Q: The target is a response regulator from a Chloroflexota bacterium, possibly just one domain of it, and the binder is a nanobody.

Target sequence: MRRILLVEDDAEAVRMLGYALRENGYEVAEAATGHLALAQVARRDPDLILLDLFLSGGMNGGEFLAQYRRAGGRAKVIVISGAARADPIARDLVVDEFVGKPFDLERLLESVRRFAYG

Starting design: QVQLVESGGGLVQAGGSLRLSCAASGRTSSILTMGWFRQAPGKEREFVAAILRYSDTTYYADSVKGRFTISRDNAKNTVYLQMNSLKPEDTAVYYCAASTIYSGEDTRDNPNYWGQGTQVTVSS

Modelled complex:
């Protein structure tokens, strides 16, 4: 079973994505802040991270990703964000895919399958 | 792709009841919301009821609240609309609708899949 870490502070989004991913056969861990996400990956590295760039709690998604990679983290990363790809927070990020909000869940699940197993 | 097939429509006397069903097929694991809209002759299609697939949250139009109940069976990818205390003004074609779109807002206004519709006629 492939493991996904969902990094998102919006409780509704976490409930929706957690449901959809588990229904599609993934093991899902959740983190509402960048600091909690770092703690999660230190315990067990996931196969894929779904990452919101706009997180409350003082550490945004880009800062989390930078620290994760510096610590040797190798998971695939899909960013989900309301920010445009040209936005400074997203522009220079090196991730496997960038998904804007609003998004089609059908397309997102196709991307998750590709990167969780690939 | 998601396909939606309605059933259960028909002719009923005022005060009566009908139960509509909508079966989804195809990529149903991508569906976030299912629901019902209706369109009477010469009127705009209007929202009736919706239910989320990932929670027990339901929504109803004011005109049907207390009389209609939406429910789901996720294992069968089916939603139901129990329509009680029917009135002549409930006469319409009822459309099943589904959304796979997440916007972070109320999704009852964002269906991207529609059924063919089933006629409900309430005689006085």
């Amino acid at each position: 079973m492939r493991r996904i870490l969902l990094v998102e502070d919006d409780a509704e989004a976490v409930r929706m994505l957690g449901y959809a991913l588990r229904e599609n056969g993934y093991e899902v861990a959740e983190a509402a802040t960048g600091h909690l996400a770092l703690a999660q990956v230190a315990r067990r590295d996931p196969d894929l991270i779904l990452l919101d760039l706009f997180l409350s709690g003082g550490m945004n998604g880009g800062e989390f990703l930078a620290q994760y990679r510096r610590a040797g983290g190798r998971a695939k990363v899909i960013v989900i964000s309301g920010a445009a790809r040209a936005d400074p927070i997203a522009r220079d990020l090196v991730v496997d895919e960038f998904v804007g909000k609003p998004f089609d869940l059908e397309r997102l699940l196709e991307s998750v399958r590709r990167f969780a197993y690939g | 792709q998601v396909q939606l097939v309605e059933s259960g429509g028909g002719l009923v006397q005022a005060g009566g009841s009908l139960r509509l069903s909508c079966a989804a097929s195809g990529r149903t694991s991508s569906i976030l919301t299912m629901g019902w809209f209706r369109q009477a002759p010469g009127k705009e299609r209007e929202f009736v009821a919706a239910i989320l697939r990932y929670s027990d949250t339901t929504y109803y139009a004011d005109s049907v609240k207390g009389r209609f109940t939406i429910s789901r069976d996720n294992a069968k990818n089916t939603v139901y609309l129990q329509m009680n205390s029917l009135k002549p003004e409930d006469t319409a074609v009822y459309y099943c609708a589904a959304s796979t779109i997440y916007s972070g807002e109320d999704t009852r206004d964002n269906p991207n899949y529609w059924g063919q519709g089933t006629q409900v006629t309430v005689s006085s």

How does the binder sit?

A: Numbering each chain sequentially, CDR1 reaches target Met16, Asn24, Leu105, Glu106 and Glu110. CDR2 lies along the helix carrying target Glu12, Arg15, Met16, Tyr19 and Glu23. CDR3 touches that helix and forms backbone hydrogen bonds with target Phe103 and Leu105. All structures and binding effects here are computed and would need experiments to confirm them.

Q: What does T100R do? Binder Thr100 in CDR3 hydrogen-bonds to target Asp104 and, through its backbone, to Leu105.

A: Predicted affinity is much lower. Arginine keeps the backbone bond, forms a salt bridge with Asp104 and packs against Glu106, while binder Tyr113 loses its hydrogen bond to Glu106. The long side chain may fit poorly despite its complementary charge.

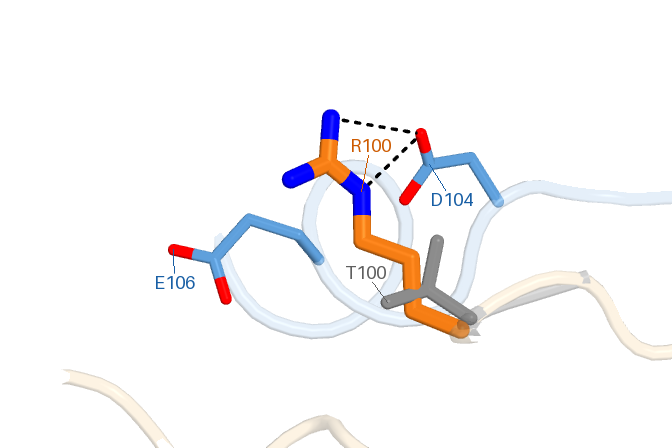
T100R near target Asp104 and Glu106, with the old side chain gray, the new one orange and target residues blue. In every panel, a dashed line is a polar contact in that particular model; the text goes by what most predictions agree on, which may be fewer bonds.

Q: And Y102Q? Binder Tyr102 in CDR3 rests against target Ala13, Met16 and Phe103, with a backbone bond to Phe103.

A: It is predicted to weaken binding. Glutamine loses Ala13 but keeps the rest. A flexible amide probably covers this nonpolar patch less well than a ring.

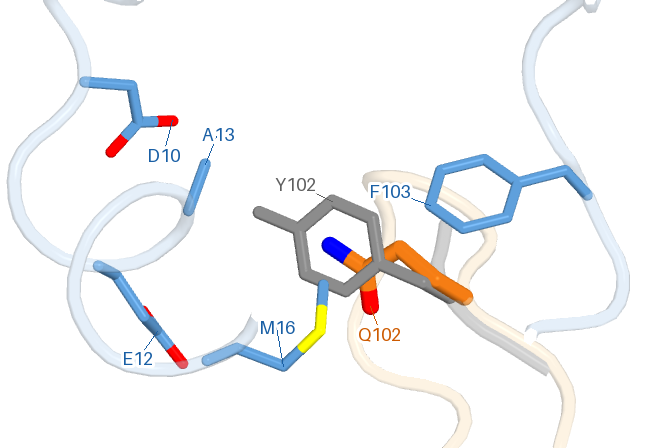
Y102Q near target Ala13, Met16 and Phe103.

Q: What about Y54K with Y102N, at that same position? Binder Tyr54 in CDR2 hydrogen-bonds to target Glu12 and packs against Glu12, Arg15, Met16 and Tyr19.

A: The calculation strongly disfavors the pair and gives no reliable binding arrangement. Losing both rings around Met16 may be the cause, but the mutations' effects cannot be separated.

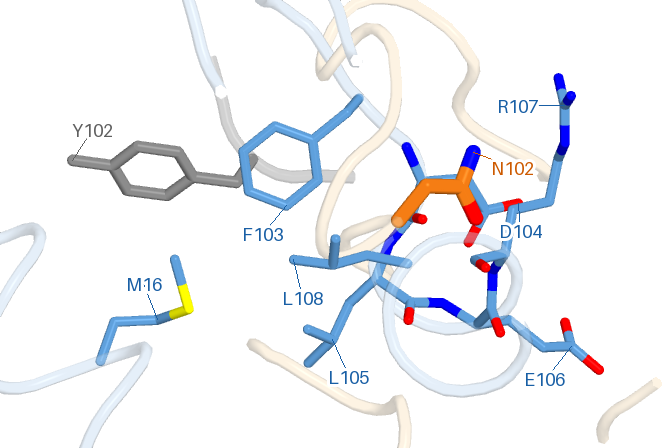
Y102N overlaid on the parent's pose, near target Met16, Phe103 and Asp104.

Q: In CDR1, binder Leu32 touches target Met16 and Leu105. How does L32N fare?

A: Predicted binding is essentially unchanged. Asparagine only grazes Met16, while binder Tyr102 gains a hydrogen bond to the backbone of target Ala13, which may compensate.

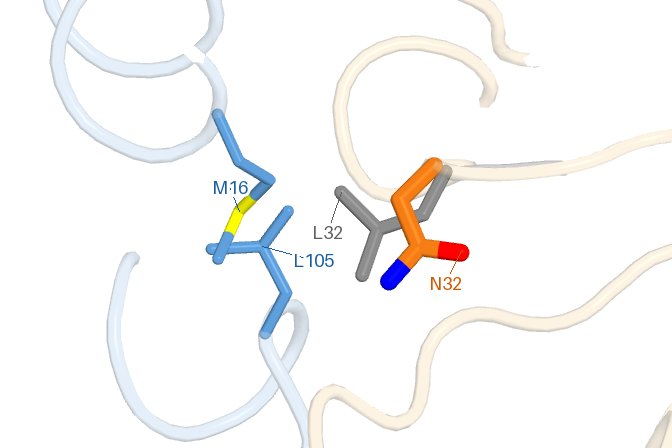
L32N near target Met16 and Leu105.

Q: What happens when Y54S alone removes the ring lying along target Glu12, Arg15, Met16 and Tyr19?

A: Predicted affinity stays about the same. Serine retains Met16 and Tyr19, and binder Tyr102 picks up target Lys101. The Glu12 hydrogen bond appears dispensable.

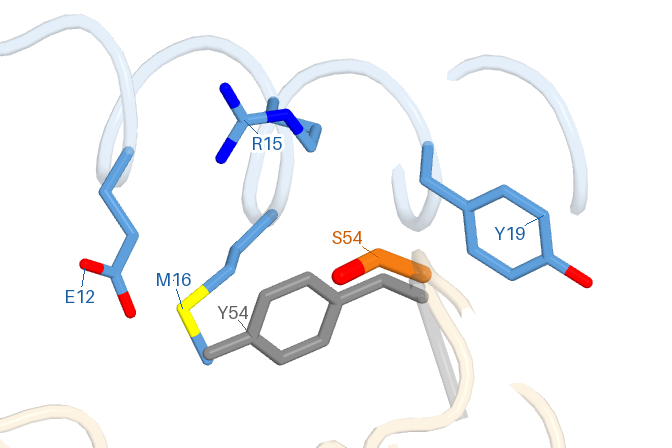
Y54S near target Glu12, Arg15, Met16 and Tyr19.

Q: And Y54H, replacing that tyrosine with a smaller ring?

A: The calculation has no real preference. Histidine contacts target Arg15, Met16 and Tyr19, and binder Tyr102 again reaches target Lys101. This position seems tolerant, so the starting design remains the parent sequence.

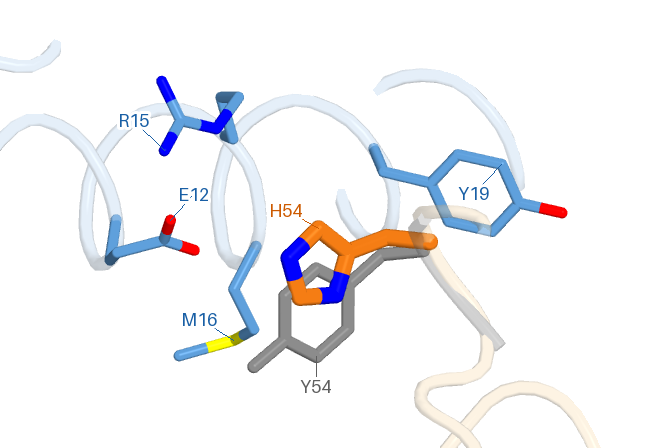
Y54H near target Glu12, Arg15, Met16 and Tyr19.

Q: Binder Ile101 in CDR3 leans on target Asp104. What does I101T do?

A: Predicted binding is sharply reduced. Threonine only brushes Phe103 and Asp104. Isoleucine's larger nonpolar side chain may help seat the loop between its backbone bonds.

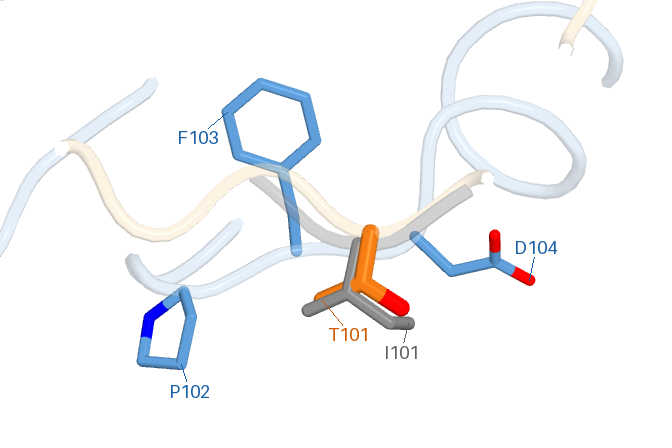
I101T near target Pro102, Phe103 and Asp104.

Q: What if L32D replaces the leucine touching target Met16 and Leu105?

A: It is predicted to weaken binding greatly, and no dependable pose emerges. Since similarly sized asparagine is tolerated, the likely problem is a negative charge against nonpolar residues.

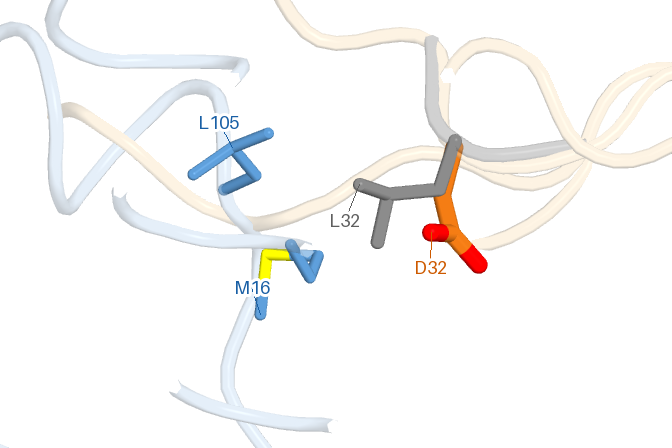
L32D overlaid on the parent's pose, near target Met16 and Leu105.

Q: How about Y102W, where tyrosine covers target Ala13, Met16 and Phe103?

A: Predicted affinity is higher, and this design becomes the parent sequence. Tryptophan keeps those contacts and the backbone bond while reaching target Glu12; binder Arg27 also gains packing against target Glu110. The broader ring probably covers the patch more fully.

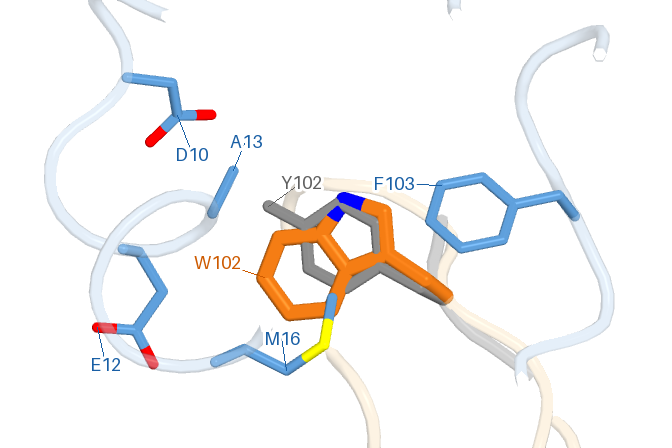
Y102W near target Glu12, Ala13, Met16 and Phe103.

Q: What about R27H with S29T in CDR1? Binder Arg27 now packs against target Glu106 and Glu110, forms a salt bridge with Glu110 and lies near Arg113. Binder Ser29 hydrogen-bonds to target Asn24.

A: The pair is favored by the calculation and joins the parent sequence. His27 gives up Glu110 but touches and hydrogen-bonds to Glu106. Thr29 keeps the Asn24 bond and adds contact with Glu23. Less repulsion from target Arg113, threonine's extra methyl group, or both could be responsible.

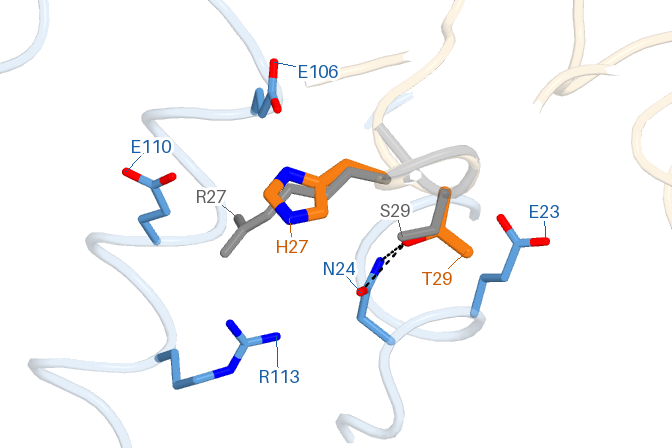
R27H and S29T near target Glu23, Asn24, Glu106, Glu110 and Arg113.

Q: And T100N, replacing the threonine bonded to target Asp104 and Leu105?

A: Predicted affinity is far lower. Both bonds survive and binder Ile101 gains target Phe103, though binder Tyr113 loses its Glu106 bond. These contacts hardly explain the size of the drop; threonine's compact, branched shape may matter.

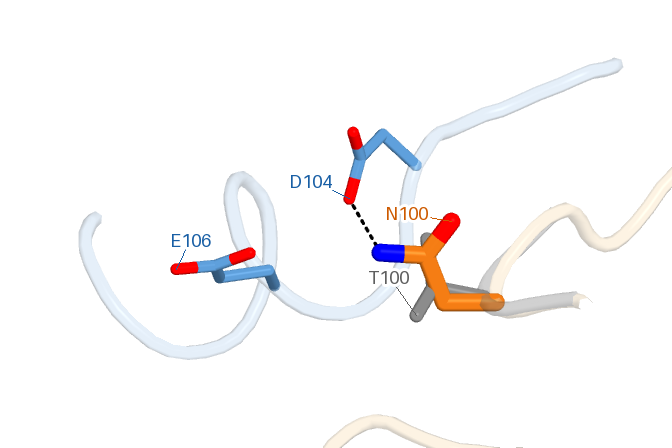
T100N near target Asp104 and Glu106.

Q: What does L32I do at the leucine's contact with target Met16 and Leu105?

A: It is predicted to strengthen binding and is carried forward. Isoleucine touches the same residues, so the contacts offer no explanation, though its different branching might fit more snugly.

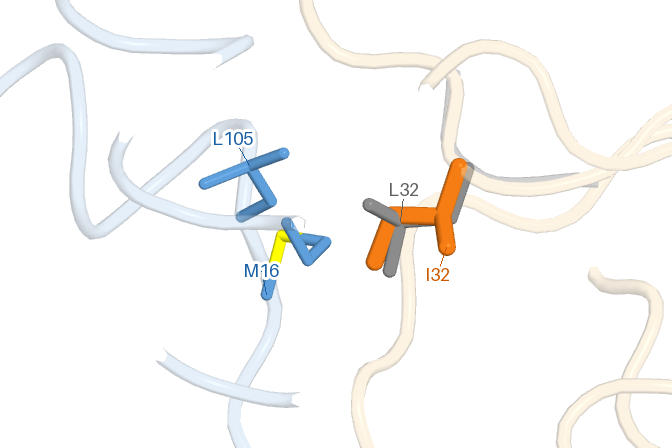
L32I near target Met16 and Leu105.

Q: How do R53K and Y54Q fare together in CDR2? Binder Arg53 forms a salt bridge with target Glu23, and Tyr54 spans target Glu12, Arg15, Met16 and Tyr19.

A: Predicted binding is reduced. Lys53 keeps the salt bridge and touches Tyr19, while Gln54 loses only Glu12. Serine and histidine lose Glu12 without penalty, so that is an unconvincing cause, and neither mutation can be singled out.

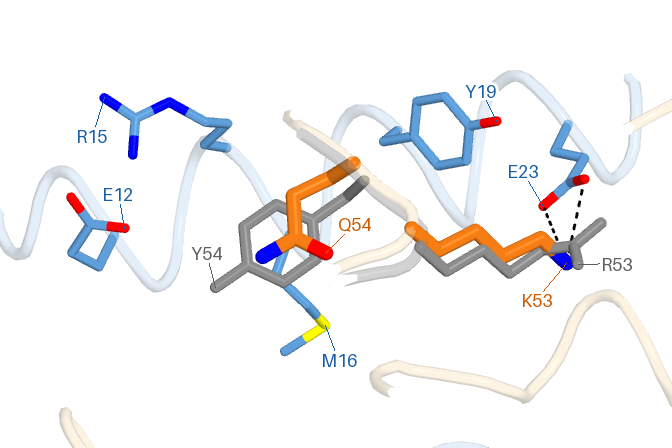
R53K and Y54Q near target Glu12, Arg15, Met16, Tyr19 and Glu23.

Q: And T29Y with R53F? Binder Thr29 touches target Glu23 and hydrogen-bonds to Asn24, while Arg53 pairs with Glu23.

A: The calculation disfavors this design. Tyr29 rests against both residues without the hydrogen bond, and Phe53 loses the salt bridge and scarcely reaches target Tyr19. Binder Arg72 replaces framework neighbor Asn74 in bonding to Tyr19. The lost pairings with Glu23 and Asn24 plausibly account for the decline.

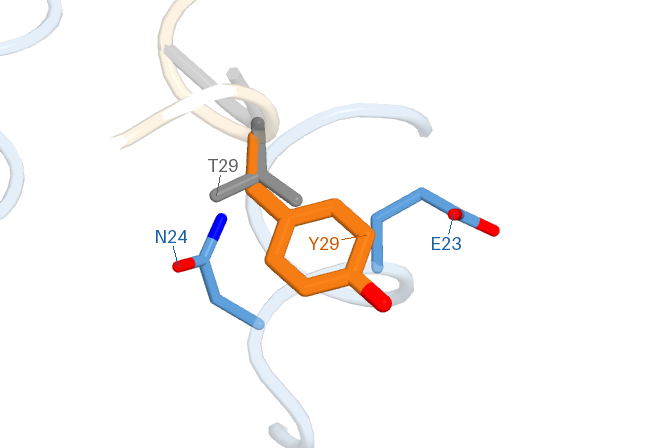
T29Y near target Glu23 and Asn24.

Q: What about T29V with I32W? Binder Thr29 contacts target Glu23 and Asn24, and Ile32 contacts target Met16 and Leu105.

A: Predicted affinity is much lower, and the binder's placement becomes uncertain. Valine lacks the hydroxyl for Asn24, and tryptophan may be too bulky; either or both could matter.

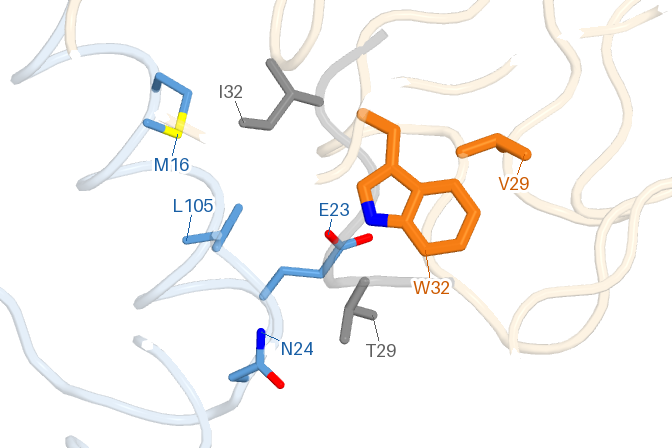
T29V and I32W overlaid on the parent's pose, near target Met16, Glu23, Asn24 and Leu105.

Q: What happens with Y54F and W102Y? Both old rings touch target Glu12 and Met16, and binder Tyr54 also hydrogen-bonds to Glu12.

A: Together they are predicted to weaken binding. Phe54 keeps its packing but loses the hydrogen bond, and Tyr102 does not reach Glu12. Undoing the earlier tryptophan gain is the likelier cause, although this design does not isolate it.

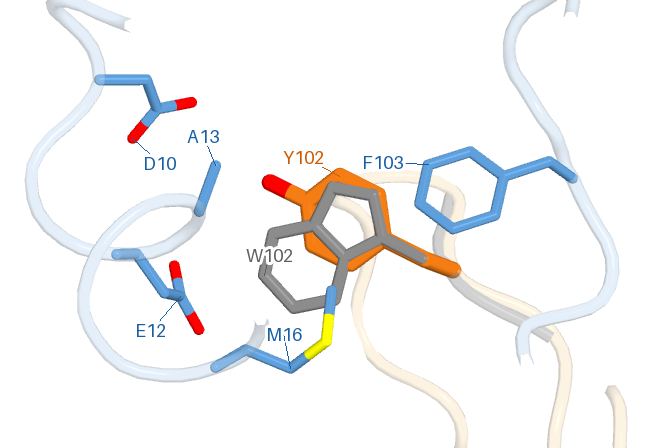
W102Y near target Glu12, Ala13, Met16 and Phe103.

Q: How does T100P fare in place of the threonine bonded to target Asp104 and Leu105?

A: It is strongly disfavored by the calculation. Proline keeps the Leu105 backbone bond but merely packs against Asp104. With arginine and asparagine also disfavored, the site seems to need both threonine's shape and its hydroxyl.

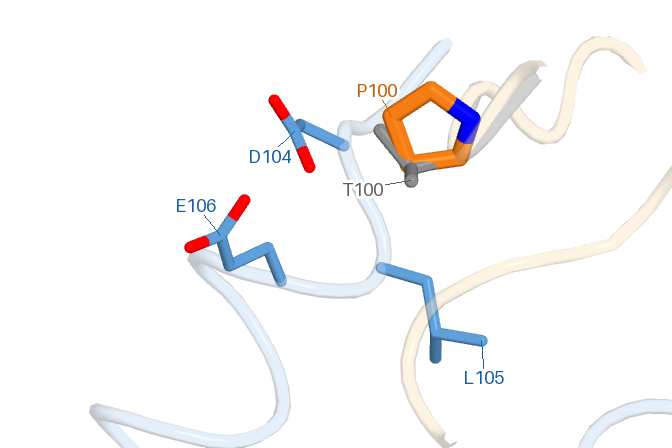
T100P near target Asp104, Leu105 and Glu106.

Q: Binder Tyr113 in CDR3 hydrogen-bonds to target Glu106. What does Y113N do?

A: Predicted binding is about the same, and the parent sequence keeps tyrosine. Asparagine makes no lasting target contact, so this bond appears optional, and its loss probably does not explain the results for T100R and T100N.

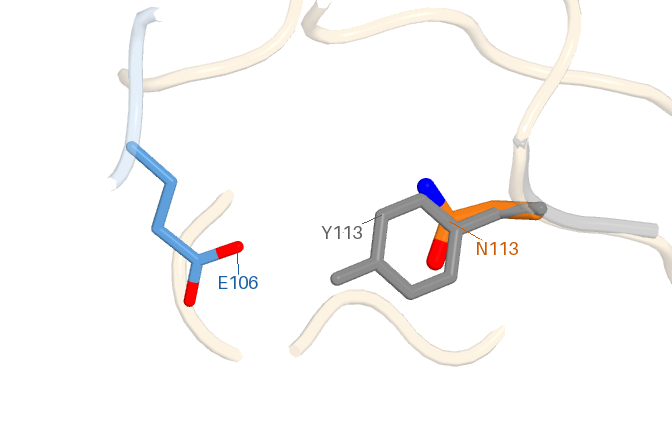
Y113N near target Glu106.

Q: Which design is best overall?

A: The one carrying R27H, S29T, L32I and Y102W. Its interface is confidently modelled, and its predicted affinity is far higher than the starting design's.

Final sequence: QVQLVESGGGLVQAGGSLRLSCAASGHTTSIITMGWFRQAPGKEREFVAAILRYSDTTYYADSVKGRFTISRDNAKNTVYLQMNSLKPEDTAVYYCAASTIWSGEDTRDNPNYWGQGTQVTVSS

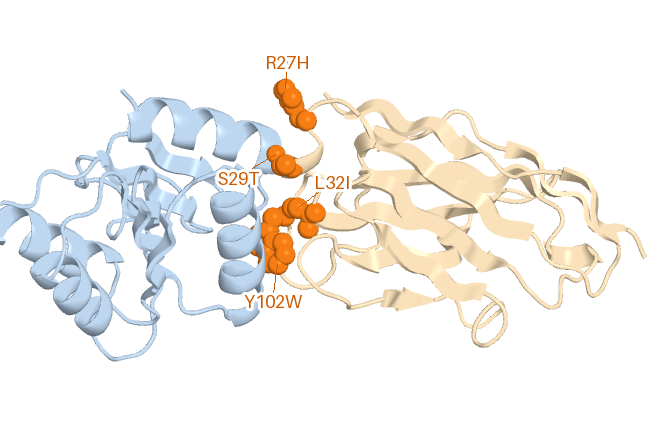
The final complex, with the target pale blue, the binder pale orange and side chains differing from the start as orange spheres.

Q: What does this target want from a binder?

A: The predictions favor a CDR3 built on Thr100, Ile101 and Trp102: a small, branched hydroxyl side chain at target Asp104, a nonpolar residue beside it, and a broad ring over target Ala13, Met16 and Phe103, with backbone bonds to Phe103 and Leu105. They also favor nonpolar Ile32 against target Met16 and Leu105. Binder His27 at target Glu106, Thr29 at Asn24 and Arg53 at Glu23 supply polar contacts, though their support comes only from paired mutations. Binder positions 54 and 113 appear more forgiving.

The predictions argue against replacing Thr100, putting smaller polar residues at 101 or 102, and placing a negative charge at 32. Less certainly, they discourage a bulky ring at 32 and giving up the polar pairings at 29 and 53.